The target is a bacterial DUF503 domain-containing protein: MVVGVLELDLALRGAHSLKEKRRAVKSLKDRLRSRFNISVAEVNAQDNWQRAILGVAIVGNETGFVKGVLSKALEMARRDRECELVGFHMETF

The starting nanobody, numbered sequentially along its chain, is: EVQVVESGGGLVQPGGSLRLSCAASGFTFSGSIQIIAWYRQAPGNQHERVAIITDTGRTYYPDSVKGRFTISRDNAKNTGYLQMNSLKSEDTAVYYCARQFYDPEIGESFTYWGQGTQVTVSS

All structures and binding outcomes here are computed predictions, not measurements.

The first design, p.Phe101Leu/p.Gly107Tyr/p.Ser109Thr/p.Thr111Gln in CDR3, pushes predicted binding upward. Tyr107 lies against the target's helical Lys67, Gly68 and Ser71, where glycine offered little. Thr109 keeps serine's hydrogen bond to the backbone of target Met90 and adds packing against that residue. Positions 101 and 111 remain peripheral, and two contacts elsewhere disappear. The added packing plausibly explains the gain, although no substitution is isolated. All four are carried forward.

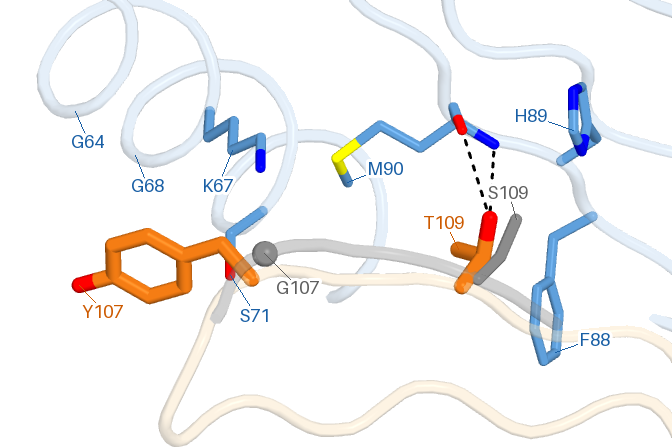
Substitutions p.Ser109Thr/p.Gly107Tyr near target Lys67, Ser71 and Met90, with old side chains gray, new ones orange and target residues blue. These views use one predicted model apiece and draw its polar contacts as dashes; a bond that most other predictions lack is treated as absent in the text.

With p.Tyr102Phe applied, binding is predicted to be maintained. The CDR3 ring still rests on target Ser71, Leu74 and Phe88, so the lost hydrogen bond to Ser71 appears dispensable. Tyrosine stays.

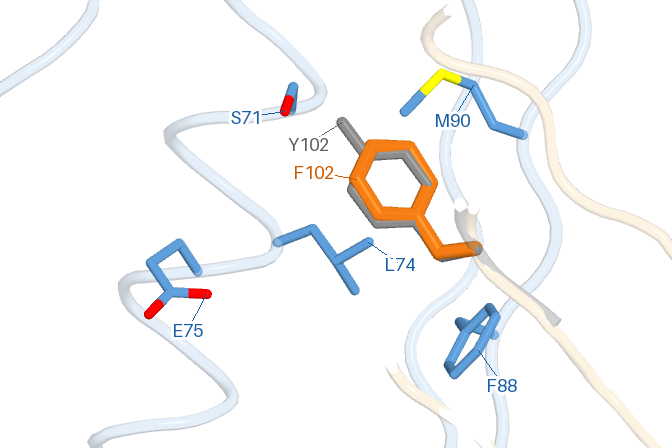
Substitution p.Tyr102Phe beside target Ser71, Leu74 and Phe88.

The p.Ile52Asn variant's computed affinity, compared with that of the best design so far, is far lower. Ile52 in CDR2 covers target Val86, whereas the variant cannot be placed reliably. A polar amide probably makes a poor partner for this hydrophobic strand residue.

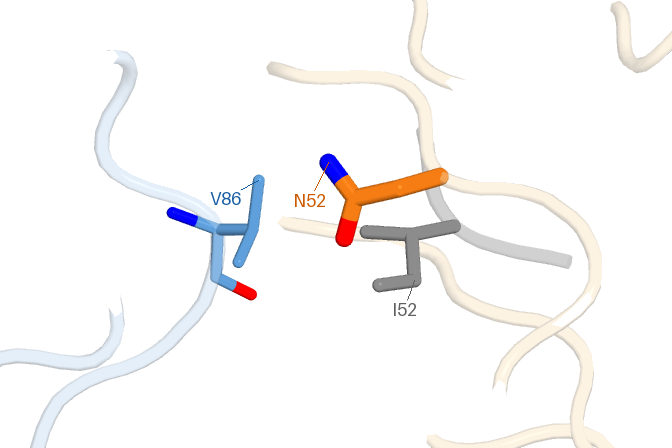
Substitution p.Ile52Asn beside target Val86.

The binder is next altered by p.Ile52Met, and its modelled grip stays much as it was. Methionine also covers target Val86, supporting a need for nonpolar contact here. The salt bridge from framework Arg49 to target Asp9 is lost without evident net cost. Isoleucine is retained.

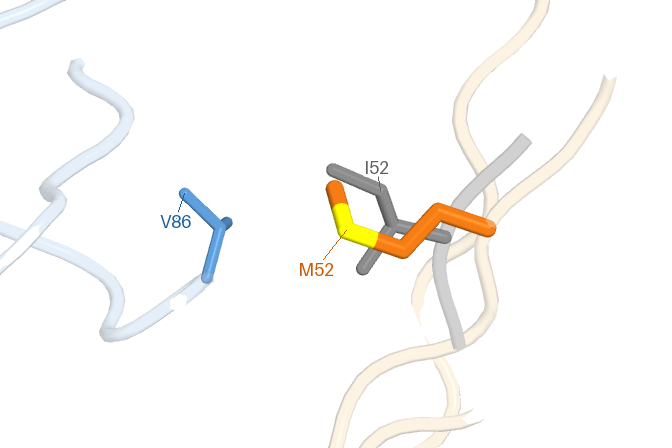
Substitution p.Ile52Met beside target Val86.

The change p.Leu101Tyr/p.Tyr107His/p.Thr109Ser/p.Gln111Thr leaves the predicted hold neither tighter nor looser. His107 gives up target Gly68 but hydrogen-bonds to Ser71, while Ser109 loses packing against target Met90. New contacts from binder Ile33 and Thr54 to target Leu74 and Val86, respectively, may compensate. The set is not adopted.

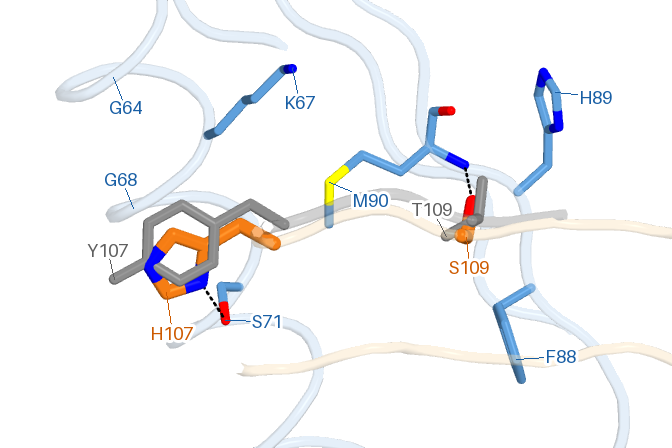
Substitutions p.Tyr107His/p.Thr109Ser near target Lys67, Ser71 and Met90.

Together, p.Asp55Leu/p.Thr56Asp/p.Thr59Gln/p.Glu108Asp push predicted binding sharply downward, and no dependable complex emerges. Leucine cannot reproduce Asp55's salt bridge to target Arg78, and shortening Glu108 may strain its bridge to target Lys67. Neither threonine had a steady contact, but individual effects cannot be separated.

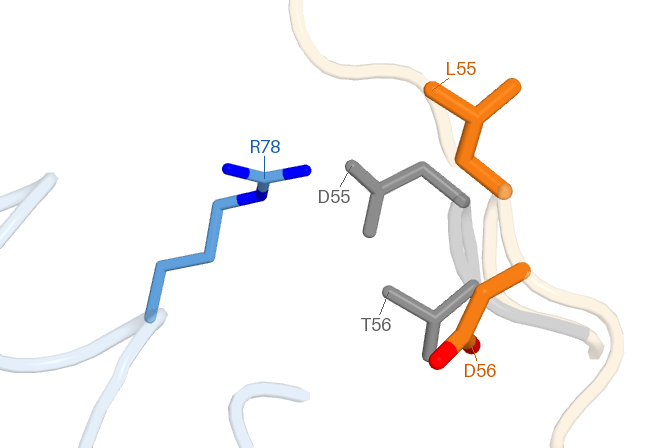
Substitutions p.Thr56Asp/p.Asp55Leu near target Arg78, overlaid on the earlier pose.

With p.Tyr107Asn applied, binding is expected to be maintained. The smaller side chain still meets target Lys67 and trades packing on Gly68 and Ser71 for a hydrogen bond to Ser71. This helix surface seems to accept either arrangement, and tyrosine stays.

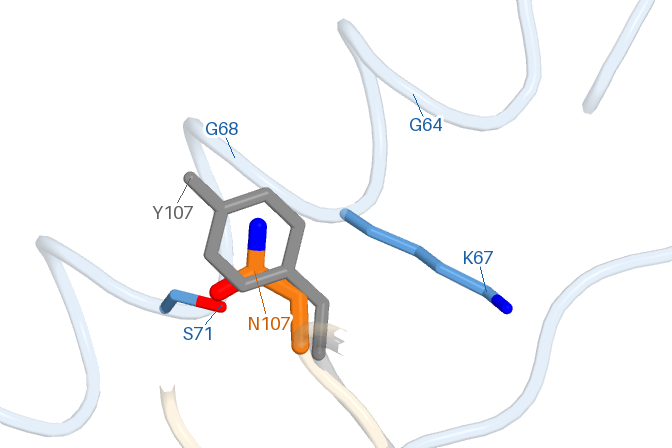
Substitution p.Tyr107Asn beside target Lys67, Gly68 and Ser71.

The predicted affinity of p.Ile35Leu/p.Thr56Glu/p.Tyr60Gln/p.Tyr102Ile is far below that of the best design so far. Previously, Ile35 in CDR1 lay on target Val86 and Phe88, Tyr60 on target Ala11, Glu84 and Val86, and Tyr102 between the target's helix and strand. Removing two aromatic rings is a plausible cause, but the variant's placement is too uncertain to tell.

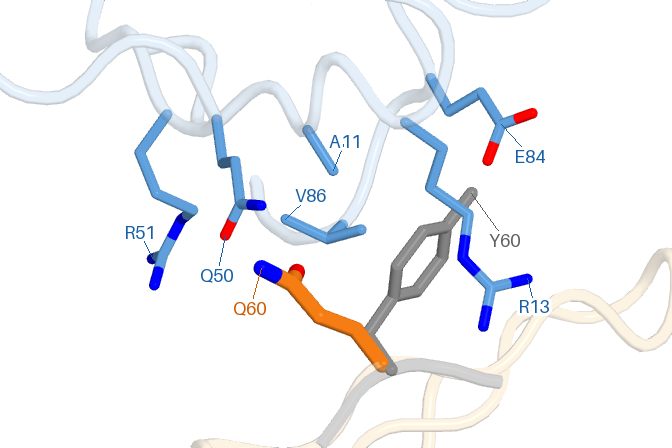
Substitution p.Tyr60Gln near target Ala11, Glu84 and Val86, overlaid on the earlier pose.

Altering the binder by p.Ile106Trp keeps its computed grip about the same. Either side chain only grazes target Lys67, so the larger ring finds little to cover and is not kept.

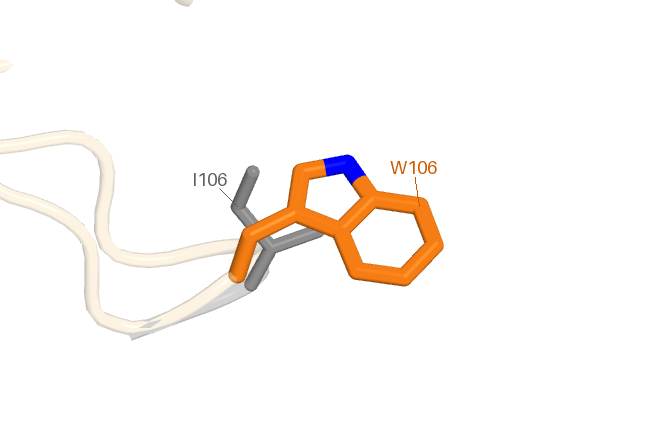
Substitution p.Ile106Trp, with no target residue close enough to draw.

The next change is p.Glu105Arg, and its predicted effect is a tighter hold. Neither residue at this CDR3 position touches the target consistently, so contacts do not explain the gain. The charge reversal might act through longer-range electrostatics or loop shape. Arg105 is carried forward.

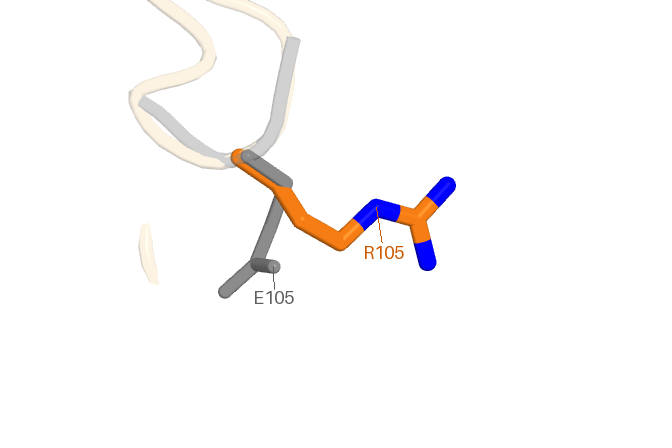
Substitution p.Glu105Arg, with no target residue within drawing range.

The substitution p.Tyr102Val drives modelled binding downward. Valine still reaches target Leu74 and Phe88 but leaves Ser71, and binder Thr109 loses its hydrogen bond to the target's Met90 backbone. Since phenylalanine is tolerated, a large ring may be what keeps this part of CDR3 seated.

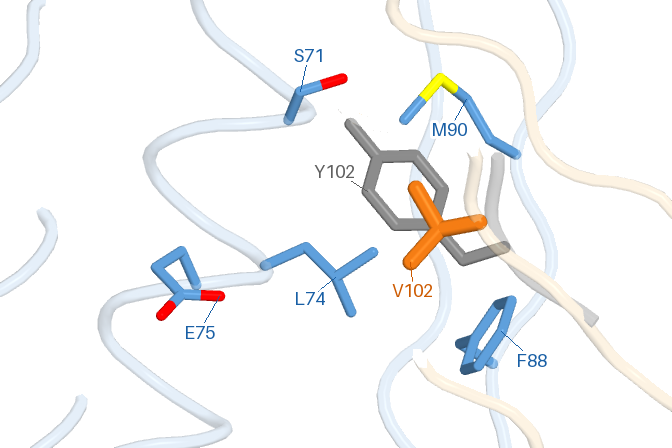
Substitution p.Tyr102Val beside target Ser71, Leu74 and Phe88.

With p.Thr54Tyr/p.Leu101Tyr/p.Glu108Val/p.Thr109Val applied, predicted binding is reduced, and the binder sits differently. Whereas Thr54 hydrogen-bonded to target Glu84, Tyr54 bonds to target Glu7 and lies across Asp9, Gly87 and Phe88. The two valines forfeit the salt bridge to target Lys67 and the hydrogen bond to the Met90 backbone. The new contacts apparently fail to repay these polar losses.

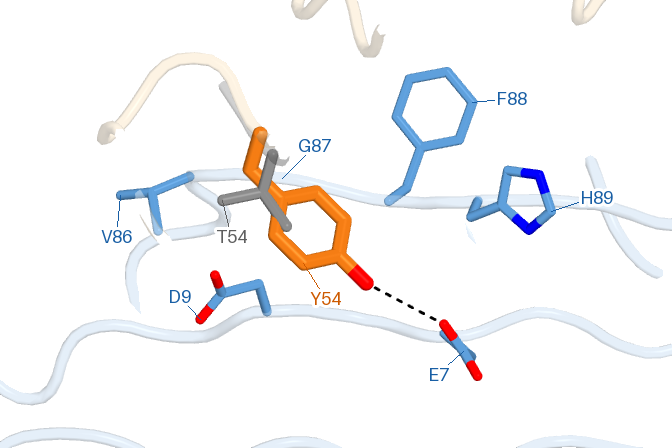
Substitution p.Thr54Tyr near target Glu7, Asp9 and Phe88, with the old binder overlaid on the new pose.

Compared with the best design so far, p.Thr54Tyr/p.Arg58Ser/p.Tyr60Ala/p.Thr109Val has much lower computed affinity and no convincing bound arrangement. Binder Thr54, Arg58 and Tyr60 surrounded target Glu84 with a hydrogen bond, a salt bridge and packing. Dismantling that cluster probably hurts, as may removing the hydroxyl of Thr109.

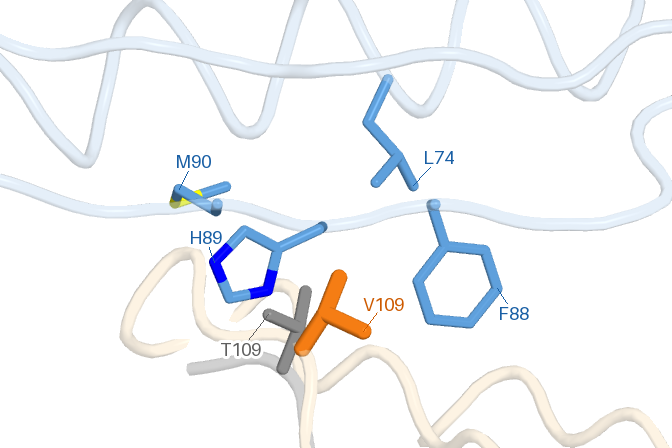
Substitution p.Thr109Val near target Phe88, His89 and Met90, overlaid on the earlier pose.

The binder is then altered by p.Gln100Asn, which tightens its predicted grip greatly. Both amides pack against target Phe88 and hydrogen-bond to its backbone. Elsewhere, binder Arg58 stops pressing on the like-charged target Arg13, and binder Tyr102 stops packing on target Ser71. A side chain one methylene shorter may make the same bond with less flexibility to surrender, though the contacts do not account for so large a gain. Asn100 is carried forward.

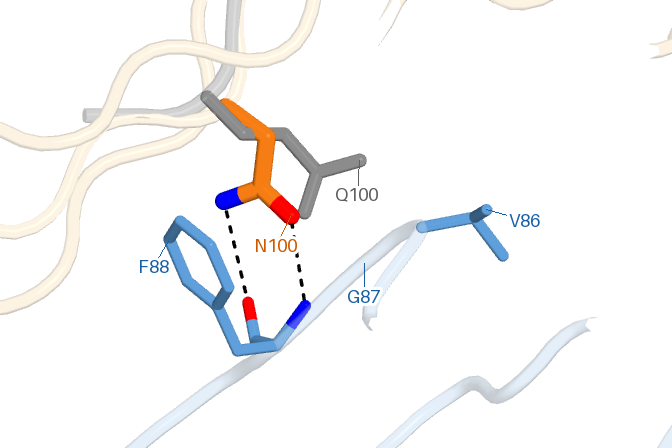
Substitution p.Gln100Asn beside target Val86, Gly87 and Phe88.

The change p.Leu101Tyr makes the modelled hold neither tighter nor looser. Like leucine and the original phenylalanine, tyrosine merely brushes target Phe88, suggesting that this side chain contributes little. Leucine stays.

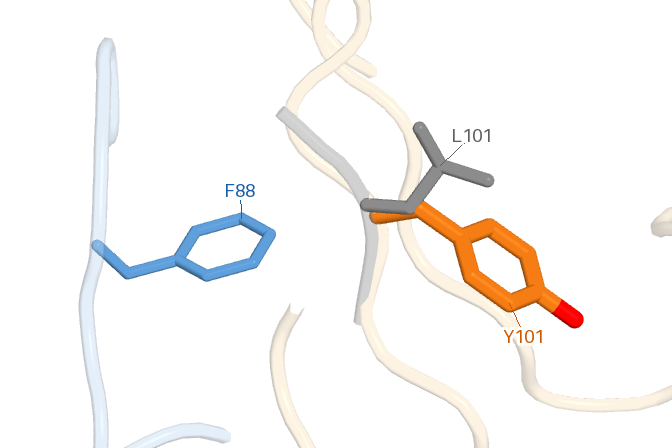
Substitution p.Leu101Tyr near target Phe88.

On its own, p.Thr109Ser pushes predicted binding downward. Serine preserves the contact with target Phe88 and the hydrogen bond to the Met90 backbone, but loses packing against His89 and Met90. Threonine's methyl group therefore seems useful, and accompanying substitutions may have masked its removal in the earlier His107 design.

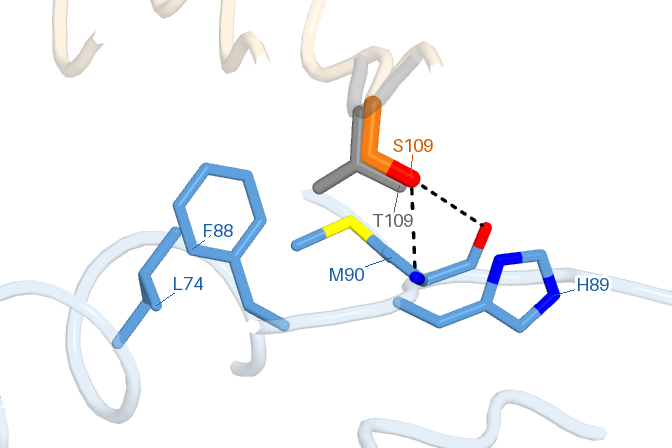
Substitution p.Thr109Ser beside target Phe88, His89 and Met90.

With p.Arg58Phe/p.Tyr60Glu/p.Asn100Ser/p.Thr109Ser applied, binding is expected to be greatly reduced, and the complex cannot be modelled with confidence. The set removes Arg58's salt bridge to target Glu84 and replaces the neighbouring ring with a carboxylate that could repel Glu84. It also shrinks two side chains that met target Phe88, so several losses may combine.

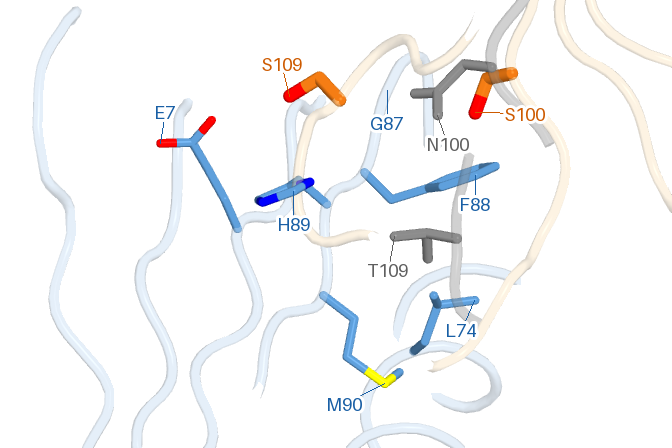
Substitutions p.Thr109Ser/p.Asn100Ser near target Phe88 and Met90, overlaid on the earlier pose.

The p.Asp55Glu/p.Tyr102Leu/p.Tyr107Val/p.Thr109Ser variant's predicted affinity is far lower than that of the best design so far. Glu55 preserves the salt bridge to target Arg78, but Leu102 and Val107 both lose target Ser71, and Ser109 makes no hydrogen bond to the target's Met90 backbone. These losses point to CDR3 without singling out one substitution.

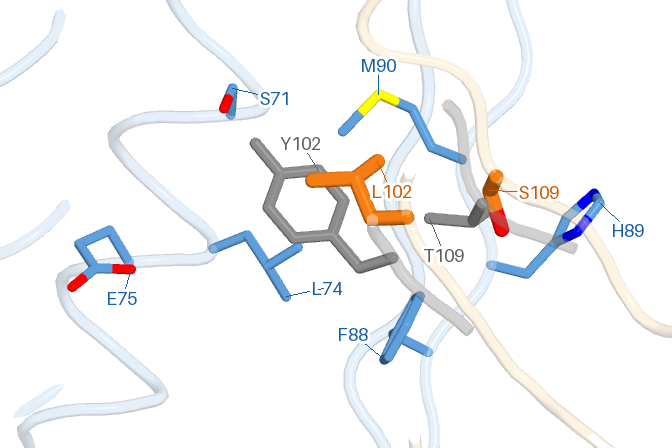
Substitutions p.Tyr102Leu/p.Thr109Ser near target Ser71, Phe88 and Met90.

The best design overall carries p.Gln100Asn/p.Phe101Leu/p.Glu105Arg/p.Gly107Tyr/p.Ser109Thr/p.Thr111Gln. It is predicted to bind far better than the starting nanobody, with moderate confidence in its interface. Its sequence is: EVQVVESGGGLVQPGGSLRLSCAASGFTFSGSIQIIAWYRQAPGNQHERVAIITDTGRTYYPDSVKGRFTISRDNAKNTGYLQMNSLKSEDTAVYYCARNLYDPRIYETFQYWGQGTQVTVSS

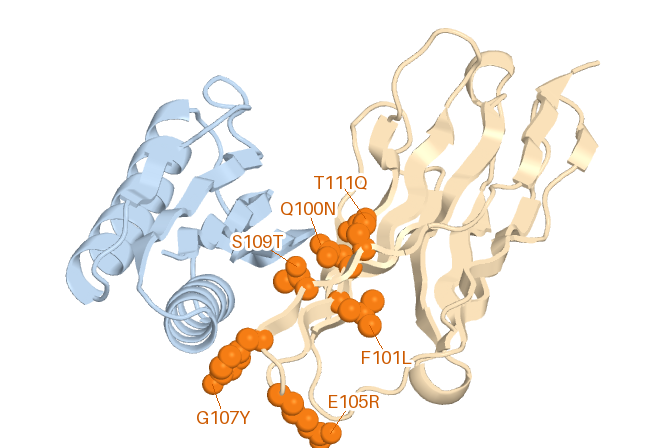
The final complex, with the target pale blue, the binder pale orange and side chains that differ from the start as orange spheres.

The predictions favor a binder that covers the target's strand from Glu84 to Met90 and reaches the adjacent helix. In CDR3, they favor a short amide at 100 and threonine at 109, both bonding to the strand's backbone, together with an aromatic ring at 102 against target Leu74 and Phe88. Binder position 107 accepts tyrosine or asparagine, 101 and 106 tolerate the large side chains tried, and arginine outperforms glutamate at 105 without steady contact.

Elsewhere, the favored designs keep Ile33 and Ile35 around target Phe88 and a nonpolar residue at 52 over target Val86. They also retain Thr54, Arg58 and Tyr60 around target Glu84, and acids at 55 and 108 opposite target Arg78 and Lys67, although those five binder positions are altered only in combinations. The predictions argue against a polar amide at 52, a smaller aliphatic residue at 102, loss of the methyl group at 109, and combinations that strip target Glu84 of its partners.